Editing an antibody against acyloxyacyl hydrolase

The target is acyloxyacyl hydrolase from Chlorobiaceae, possibly one domain of it: MKKKFLRFFTTLLFVCSFIPGKLNAAPTATHDGVYLDEIAIGSGYAWGHLKFSEADYNAVPIFARFGFNMNSVFGMKESKSTLQLALEPFCNPVTEPDSGVETGLNVFIRYLQPVAPSVKLVGEIGSGPMYLSINSAEQGKAGFNFLNQFGLGAQVAVSPKSAITVGYRFRHLSNAGTSEPNRGINSNAVVVSYSLLY

The starting antibody Fv has these heavy (H:) and light (L:) chains, each numbered sequentially: VH: QVQLQQPGAELVKPGASVRLSCKASGYTFTLYNMYWVRQRPGQGLQSIGGIDPSNGITNFNERFKTKATLTVDKSSSIAYLQLNSLTSEDSAVYYCTRVNTRGYEIGFAYWGQGTLVTVSA VL: DIQMTQTTSSLSASLGDRVTISCRASQDISNFLNWYQQKPDGTVKLLIYYTNELQSGVSSRFSGSGSGTDYSLTIKNLEQEDIATYFCQQLLTFSSTFGGGTKLEIK

In silico complex, binder last:
């Protein structure tokens, strides 16, 4: 087992253990500490082109989001903008170049900026460990990778407690040099999610 | 429980100014925008504008940009509407109202009882 | 600003009736349309938001429908307490506007 891989998982487990025990419900509108403000499910379509094999890379994102409001940590307790730490477990079928799966956990930093009464713009950046089940000239045998993502979108509230988010994500799949080859797989995605807001 | 308390009436003279208050309770004042709505006798509702209590940023319907000023006192959870250069056409009931959603503005769910402003010599 | 029109200013109906109140926007408001009830004493209450979503604590006798520029509020099994004026509101933009209102009276 590579030492870089083990240290990454140890760090990720430590970050996940930081989640406070206040996840059962949002009571009256308290702002103390980090709190769960969003649970979502989402899907979409990802498409790219493999630069060495010159084949298409297509996948279907399927993910959940557990969003934690970080405003108190950043001195933003009275802001209408949200700085969110989000955990997104995913299991994304790959349809090109071969049938397979991308499965893992992304951690995102998300910024939500109100721009209309029912609309916030979303900017997001994330990374996390994943397993890619297909072989490729770009990443070698099926195995460990990181899925790195940058995104922009809009969240539209459809009730006091729910919203729909539509967004674009640029995706970079890489193993960060933990094995060879590591040429990277880039893709684009359109994603849609349905959220419960807390 | 969310409550918005307004004085019942104000009698003012033409040309004067008046400052109407809206005391908020039962929620965290700075998390929700506050709006003001006017209703002249026998007329419908007119939105005046709103204020974000956390930073004091306002928005106004064009008709009211020079007539009205919105402010808040965060420490006492009071929103204020100041009306300037009053005429008889400003005689109306003035409501404060709060949006229904933290971070979004989907509907005006909580309303004050309204303040009747009468402008007469 | 977006103009909201309620062409019917007054409507009479009997207890138990089903009534429909119409509202038209001067442009497409993408279902960001709310309905309010104002009782004769001046009390205002949100009934419906986002075209057809019932506000918490509001009777299921109220329902909304519409899209684009044309919207309506329906009241089923009309009751005495429904004597009020009903306003539509667009909240697509922060510069929100209301319709002129429709006064509902019981025969």
């Amino acid at each position: 087992m590579k030492k870089k891989f083990l240290r990454f998982f140890t760090t990720l487990l430590f970050v996940c253990s930081f989640i406070p025990g206040k996840l059962n419900a949002a009571p009256t509108a308290t702002h103390d500490g980090v709190y769960l403000d969003e649970i979502a499910i989402g899907s979409g379509y990802a498409w790219g082109h493999l630069k060495f094999s010159e084949a298409d890379y297509n996948a279907v994102p399927i993910f959940a989001r557990f969003g934690f409001n970080m405003n108190s940590v950043f001195g933003m307790k009275e802001s209408k903008s949200t700085l969110q730490l989000a955990l997104e477990p995913f299991c994304n079928p790959v349809t090109e170049p071969d049938s397979g799966v991308e499965t893992g956990l992304n951690v995102f930093i998300r910024y939500l900026q109100p721009v209309a009464p029912s609309v916030k713009l979303v900017g997001e950046i994330g990374s996390g460990p994943m397993y890619l089940s297909i072989n490729s000239a770009e990443q070698g045998k099926a195995g460990f990778n990181f899925l790195n993502q940058f995104g922009l979108g809009a969240q539209v509230a459809v009730s006091p407690k729910s919203a729909i988010t539509v967004g674009y994500r640029f995706r970079h799949l890489s193993n960060a040099g933990t094995s060879e080859p590591n040429r990277g797989i880039n893709s684009n995605a359109v994603v849609v999610s349905y959220s419960l807001l807390y | 429980q969310v409550q918005l308390q307004q004085p019942g009436a104000e009698l003012v003279k033409p040309g004067a100014s008046v400052r109407l208050s809206c005391k908020a309770s039962g929620y965290t004042f700075t998390l929700y925008n506050m709006y003001w709505v006017r209703q002249r006798p026998g007329q419908g509702l007119q939105s005046i504008g709103g204020i974000d209590p956390s930073n004091g940023i306002t928005n106004f319907n064009e008709r009211f940009k020079t007539k009205a000023t919105l402010t808040v006192d965060k420490s006492s959870s009071i929103a204020y509407l100041q009306l300037n250069s009053l005429t008889s056409e400003d005689s109306a009931v003035y409501y404060c109202t709060r949006v229904n959603t933290r971070g979004y503005e989907i509907g005006f769910a909580y309303w004050g009882q309204g303040t009747l402003v009468t402008v007469s010599a | 600003d977006i103009q909201m029109t309620q062409t019917t200013s007054s409507l009479s109906a009997s207890l138990g009736d089903r009534v429909t109140i119409s509202c038209r926007a001067s442009q497409d408001i993408s279902n960001f349309l709310n309905w309010y009830q104002q009782k004769p004493d001046g009390t205002v209450k949100l009934l419906i938001y986002y075209t057809n979503e019932l506000q918490s604590g509001v009777s299921s006798r109220f329902s909304g429908s519409g899209s684009g520029t044309d919207y309506s509020l329906t009241i089923k099994n009309l009751e005495q307490e429904d004597i009020a004026t009903y306003f539509c509101q667009q909240l697509l933009t922060f510069s929100s506007t209301f319709g002129g209102g429709t006064k509902l009276e019981i025969k």

All structures and effects on binding here are computed, not measured, and reflect how a structure prediction model judges the interface.

What happens with L:Y49I/L:Y50Q, at the start of CDR-L2? The pair is predicted to be helpful and becomes the baseline, the design that the next round builds on and is compared with. Among the target's residues, which carry no prefix, S159 and P160 lie against framework residue L:Y49, and V158 against L:Y50. The isoleucine keeps only P160, while the glutamine keeps V158 and adds a hydrogen bond to the backbone of A157. Elsewhere, H:R102 loses its hydrogen bond to target histidine H31. An amide suits the exposed backbone of a strand, which may explain the gain, but neither edit is tested alone.

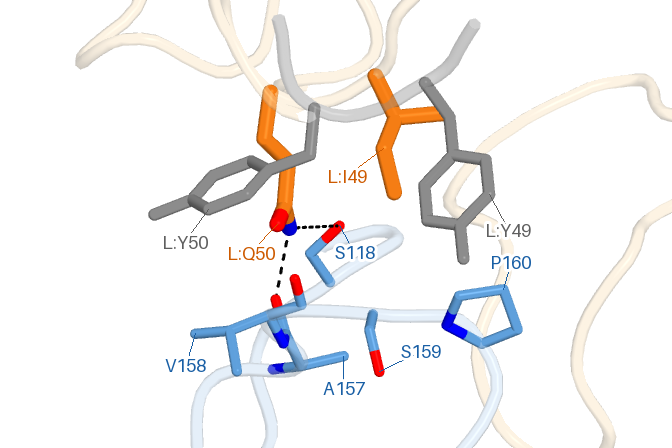
L:Y49I/L:Y50Q near target A157, V158, S159 and P160, with old side chains gray, new ones orange and target residues blue. These views use one predicted model apiece and draw its polar contacts as dashes; a bond that most other predictions lack is treated as absent in the text.

How does H:L31Y fare in CDR-H1? It scores far above the baseline and is kept. The leucine touches A29, whereas the tyrosine lies against E78 in a target loop. New hydrogen bonds join H:T30 to E78, H:R102 to the backbone of K77, and L:Q50 to the backbone of S159, although H:T101 and H:I106 give up some packing. A tyrosine ring offers a broad face to the carbon stem of a glutamate, and it may help settle the antibody where these polar contacts can form.

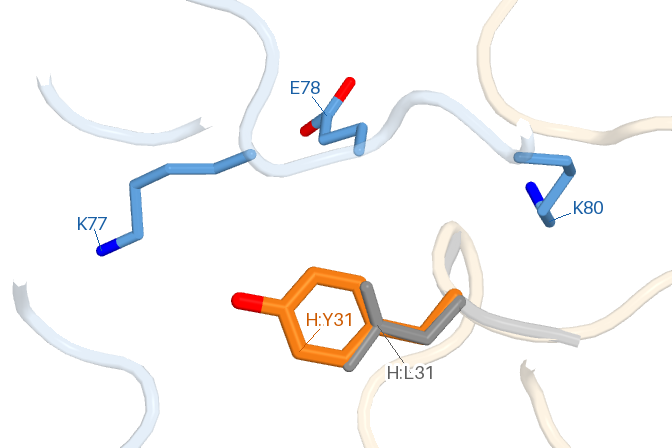
H:L31Y with target K77, E78 and K80, the old binder laid onto the new pose.

What does L:L92N do in CDR-L3? It is predicted to be very harmful, and the leucine stays. Both side chains only graze A116 and P117, yet the pose shifts. H:T30 loses its hold on E78 and K80, while H:N55, H:I57 and H:N100 pick up packing contacts. The direct contacts of position 92 do not explain this, though the leucine might support the shape of its own loop.

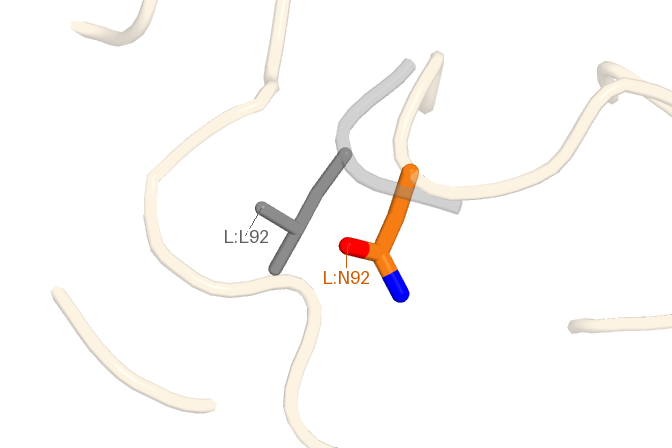
L:L92N, with no target residue close enough to be drawn.

Does it matter if CDR-H3 takes an isomer, H:I106L? The edit is computed to be favorable and joins the baseline. The isoleucine at this point rests against P160, and the leucine reaches S118, A157 and S159 as well. Leucine branches one carbon farther from the backbone, which seems to spread the same nonpolar bulk more effectively over these small residues.

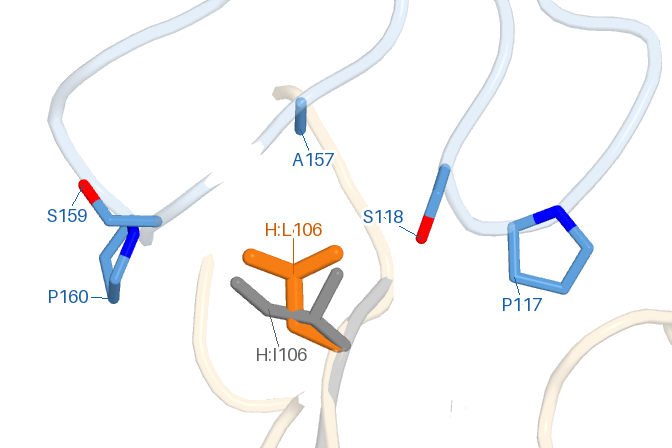
H:I106L with target S118, A157, S159 and P160.

What about L:F94D in CDR-L3? It comes out behind in the prediction and is dropped. The phenylalanine covers V115, A116 and P117, while the aspartate merely brushes P117. That stretch has nonpolar side chains, so a short, charged residue probably leaves it uncovered and finds no compensating partner.

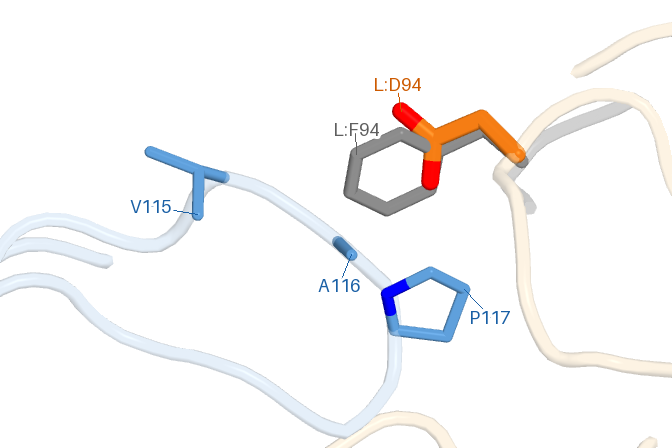
L:F94D with target V115, A116 and P117.

How does CDR-H3 respond to H:T101I/H:Y104S? The variant scores far below the baseline and is set aside. H:T101 has only a glancing contact with P160, but H:Y104 nestles among S118, V119, K120, Q155, A157 and L197 and hydrogen-bonds to Q155. The edited antibody cannot be placed reliably, so there are no new contacts to read. Serine keeps a hydroxyl but lacks the ring and its reach, making it the likelier cause, although the isoleucine may contribute.

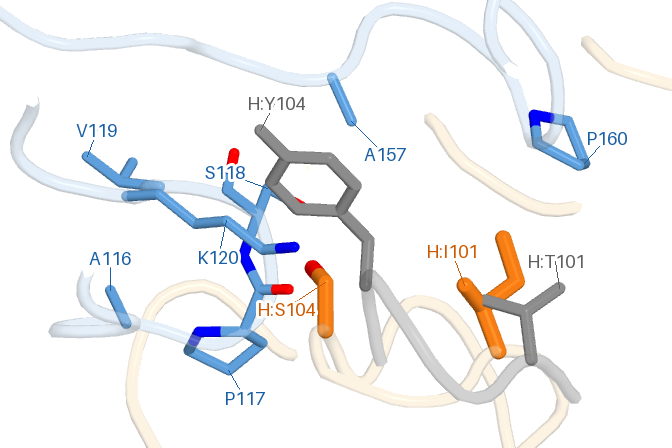
H:T101I/H:Y104S laid onto the earlier design's pose, near target S118, V119, K120, A157 and P160.

And L:L92E/L:F94I, both in CDR-L3? Together they are computed to be strongly unfavorable, so the baseline is unchanged. The edits put a charge in place of the leucine at the edge of A116 and P117, and a smaller, branched side chain in place of the ring over V115 to P117. No trustworthy pose emerges. Each position has already proved sensitive to a single edit, so either could be responsible.

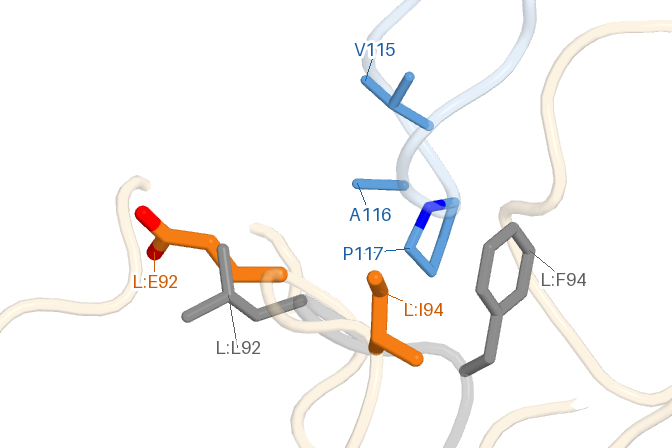
L:L92E/L:F94I with target V115, A116 and P117.

What comes of H:E105D/L:F94Y, in CDR-H3 and CDR-L3? This pair comes out ahead in the prediction, and both edits are carried forward. The aspartate, like the glutamate, lies against P117 and makes a backbone-to-backbone hydrogen bond with it. The tyrosine preserves the ring's cover of V115, A116 and P117 and adds a hydrogen bond to the backbone of A116, while H:T101 comes to rest on P160. Adding a polar bond without giving up packing is a plausible source of the gain, but the aspartate's share is unknown.

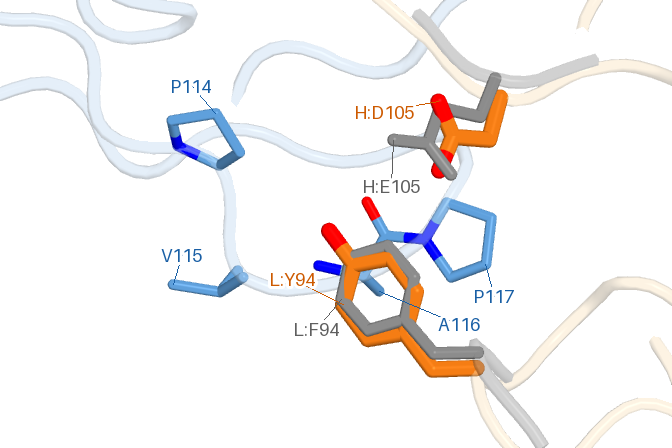
H:E105D/L:F94Y with target V115, A116 and P117.

Where does H:D52V/H:R102K lead? It falls far behind in the prediction and is not kept. In CDR-H2, H:D52 forms a salt bridge with K80, which the valine hardly reaches. In CDR-H3, H:R102 hydrogen-bonds to the backbone of K77, whereas the lysine only skims target H31 and Y35. H:Y31 also loses E78. Valine has no charge, and lysine lacks arginine's broad hydrogen-bonding head, so both edits may loosen the grip on the loop from K77 to K80.

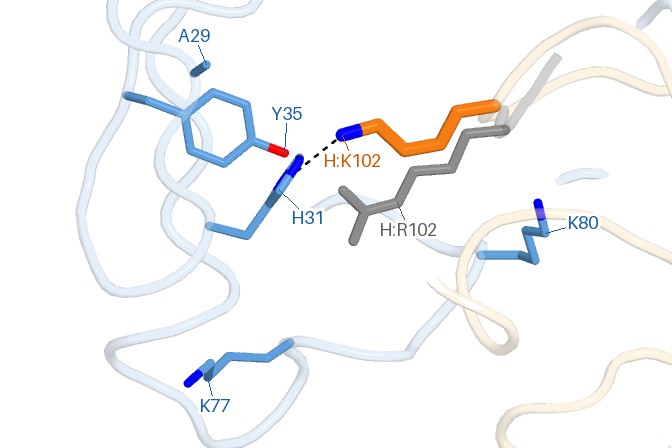
H:R102K with target H31, Y35, K77 and K80.

Does a ring make a difference in CDR-L3 with L:L91F? The edit is predicted to be harmless but no real improvement, so the baseline keeps its leucine. Both residues sit against P117, and the phenylalanine finds no further partner. Either nonpolar side chain appears sufficient for this proline.

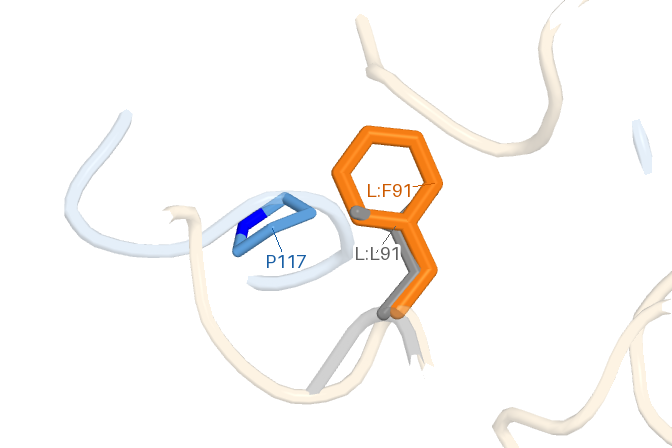
L:L91F with target P117.

What follows from H:Y31N/L:Y94K? The combination is predicted to be very harmful and is discarded. The asparagine in CDR-H1 has no consistent target contact where the tyrosine met E78. The lysine in CDR-L3 leaves V115 to P117, including the bond to A116, and touches F52 in a different pose. Removing rings from two separate parts of the interface may leave too little to hold the original orientation.

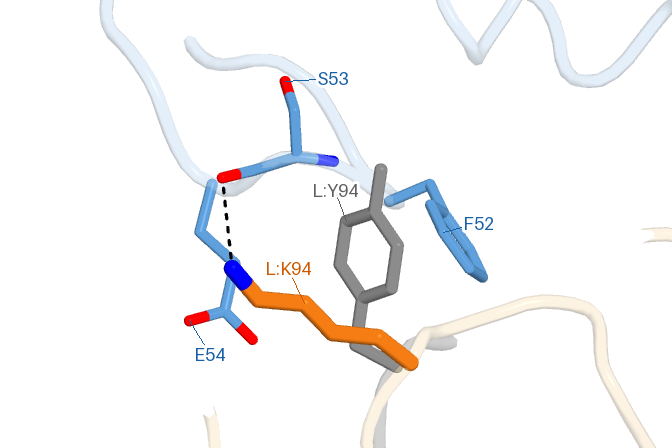
L:Y94K with target F52, S53 and E54, the old binder laid onto the new pose.

How do H:Y31I/H:D52L, in CDR-H1 and CDR-H2, compare? They score far below the baseline, and neither is adopted. The isoleucine still meets E78 and also touches target T30, and the leucine lies against K80 but cannot form the aspartate's salt bridge. H:D105 gains a salt bridge to K80, yet H:T30 loses its backbone hydrogen bond to that lysine, and framework residue H:K74 loses its salt bridge to E78. Nonpolar contact seems a poor substitute for the polar network around this charged loop, though the two edits cannot be separated.

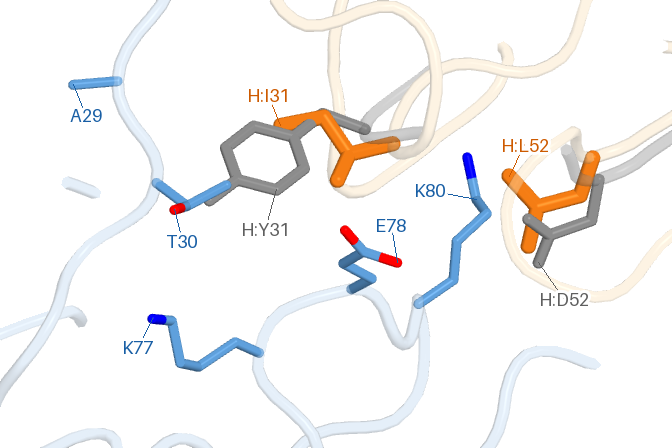
H:Y31I/H:D52L with target T30, E78 and K80.

What is the effect of H:Y104A/L:Y94L? The pair is computed to be highly unfavorable and is left behind, with no dependable pose. Alanine in CDR-H3 cannot span S118, V119, K120 and A157 or bond to Q155. Leucine in CDR-L3 remains nonpolar but lacks both the flat ring and the hydroxyl of the tyrosine that bonds to A116. Either loss could undermine the hold on the segment from V115 to K120.

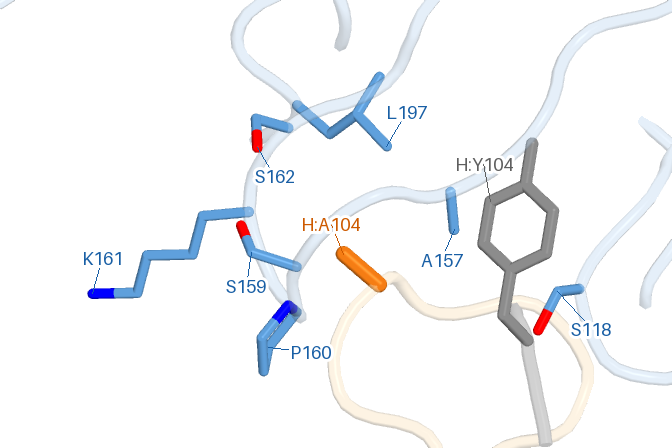
H:Y104A laid onto the earlier design's pose, near target S118, A157, S159 and L197.

What if both CDR-H2 and CDR-H3 receive a glutamate, in H:D52E/H:Y104E? The variant comes out far behind in the prediction, and the baseline stands. Its position on the target is too uncertain to describe. H:E52 retains the charge that pairs with K80, though with a longer reach. H:E104 puts a charge where a ring lay against V119 and A157, probably the more disruptive change even with K120 nearby, but the round does not isolate it.

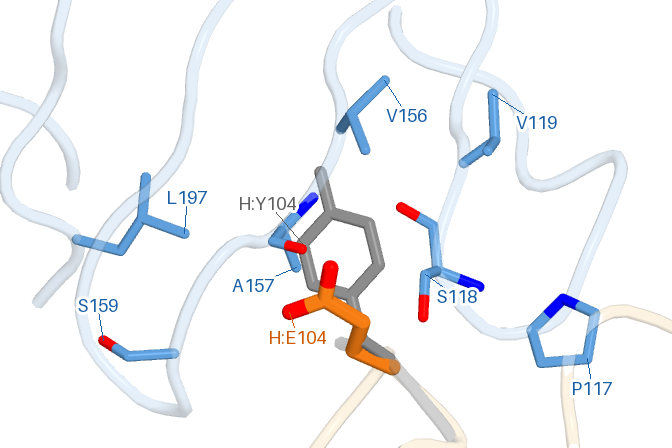
H:Y104E laid onto the earlier design's pose, near target S118, V119, A157 and L197.

How does H:S54F/H:Y104P turn out? It scores far below the baseline and is rejected. In CDR-H2, the phenylalanine touches E78 and S79 but loses the serine's hydrogen bond to the E78 backbone. In CDR-H3, the proline retains only A157 from the tyrosine's contacts. H:L106 also lets go of S118 and A157, and the H:K74 salt bridge to E78 disappears. Proline may both leave a gap and bend the loop, while the new ring may disturb the polar contacts around E78.

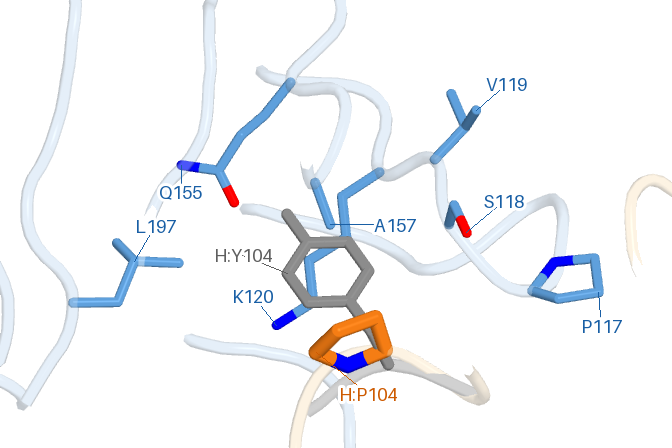
H:Y104P with target S118, V119, K120, Q155 and A157.

The best design carries H:L31Y/H:E105D/H:I106L/L:Y49I/L:Y50Q/L:F94Y and scores far above the start, with a confidently predicted interface: VH: QVQLQQPGAELVKPGASVRLSCKASGYTFTYYNMYWVRQRPGQGLQSIGGIDPSNGITNFNERFKTKATLTVDKSSSIAYLQLNSLTSEDSAVYYCTRVNTRGYDLGFAYWGQGTLVTVSA VL: DIQMTQTTSSLSASLGDRVTISCRASQDISNFLNWYQQKPDGTVKLLIIQTNELQSGVSSRFSGSGSGTDYSLTIKNLEQEDIATYFCQQLLTYSSTFGGGTKLEIK

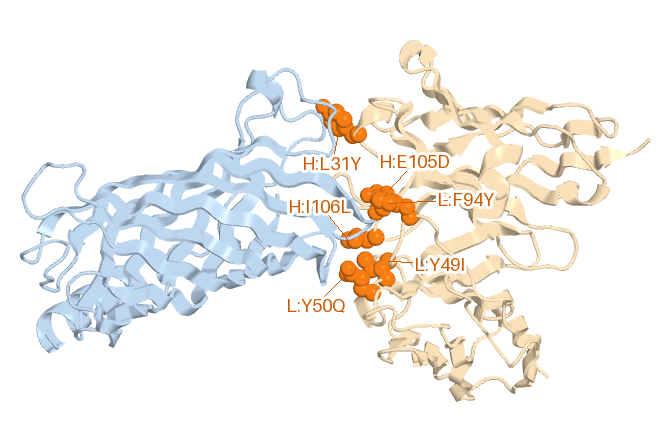
The whole final complex, with the target pale blue, the binder pale orange and the side chains that differ from the start as orange spheres.

On the target's segments from V115 to K120 and Q155 to P160, the predictions favor close packing combined with hydrogen bonds. Tyrosine suits H:104, where it reaches Q155, and L:94, where it covers V115 to P117 and bonds to A116. Leucine is preferred to isoleucine at H:106, and L:91 accepts leucine or phenylalanine against P117. Glutamine at L:50 bonds to the backbone of A157 and S159, beside isoleucine at L:49 on P160, while the backbones of H:G103 and H:D105 hold K120 and P117.

At the charged loop from K77 to K80, the predictions favor tyrosine at H:31 surrounded by polar partners: H:T30, H:S54 and H:K74 for E78, H:D52 for K80, and H:R102 for the backbone of K77. They argue against a polar replacement for L:L92 and against losing the ring at L:94. They also discourage replacing H:Y104 or H:D52, although every such change comes with a second edit, so the individual costs remain inferred.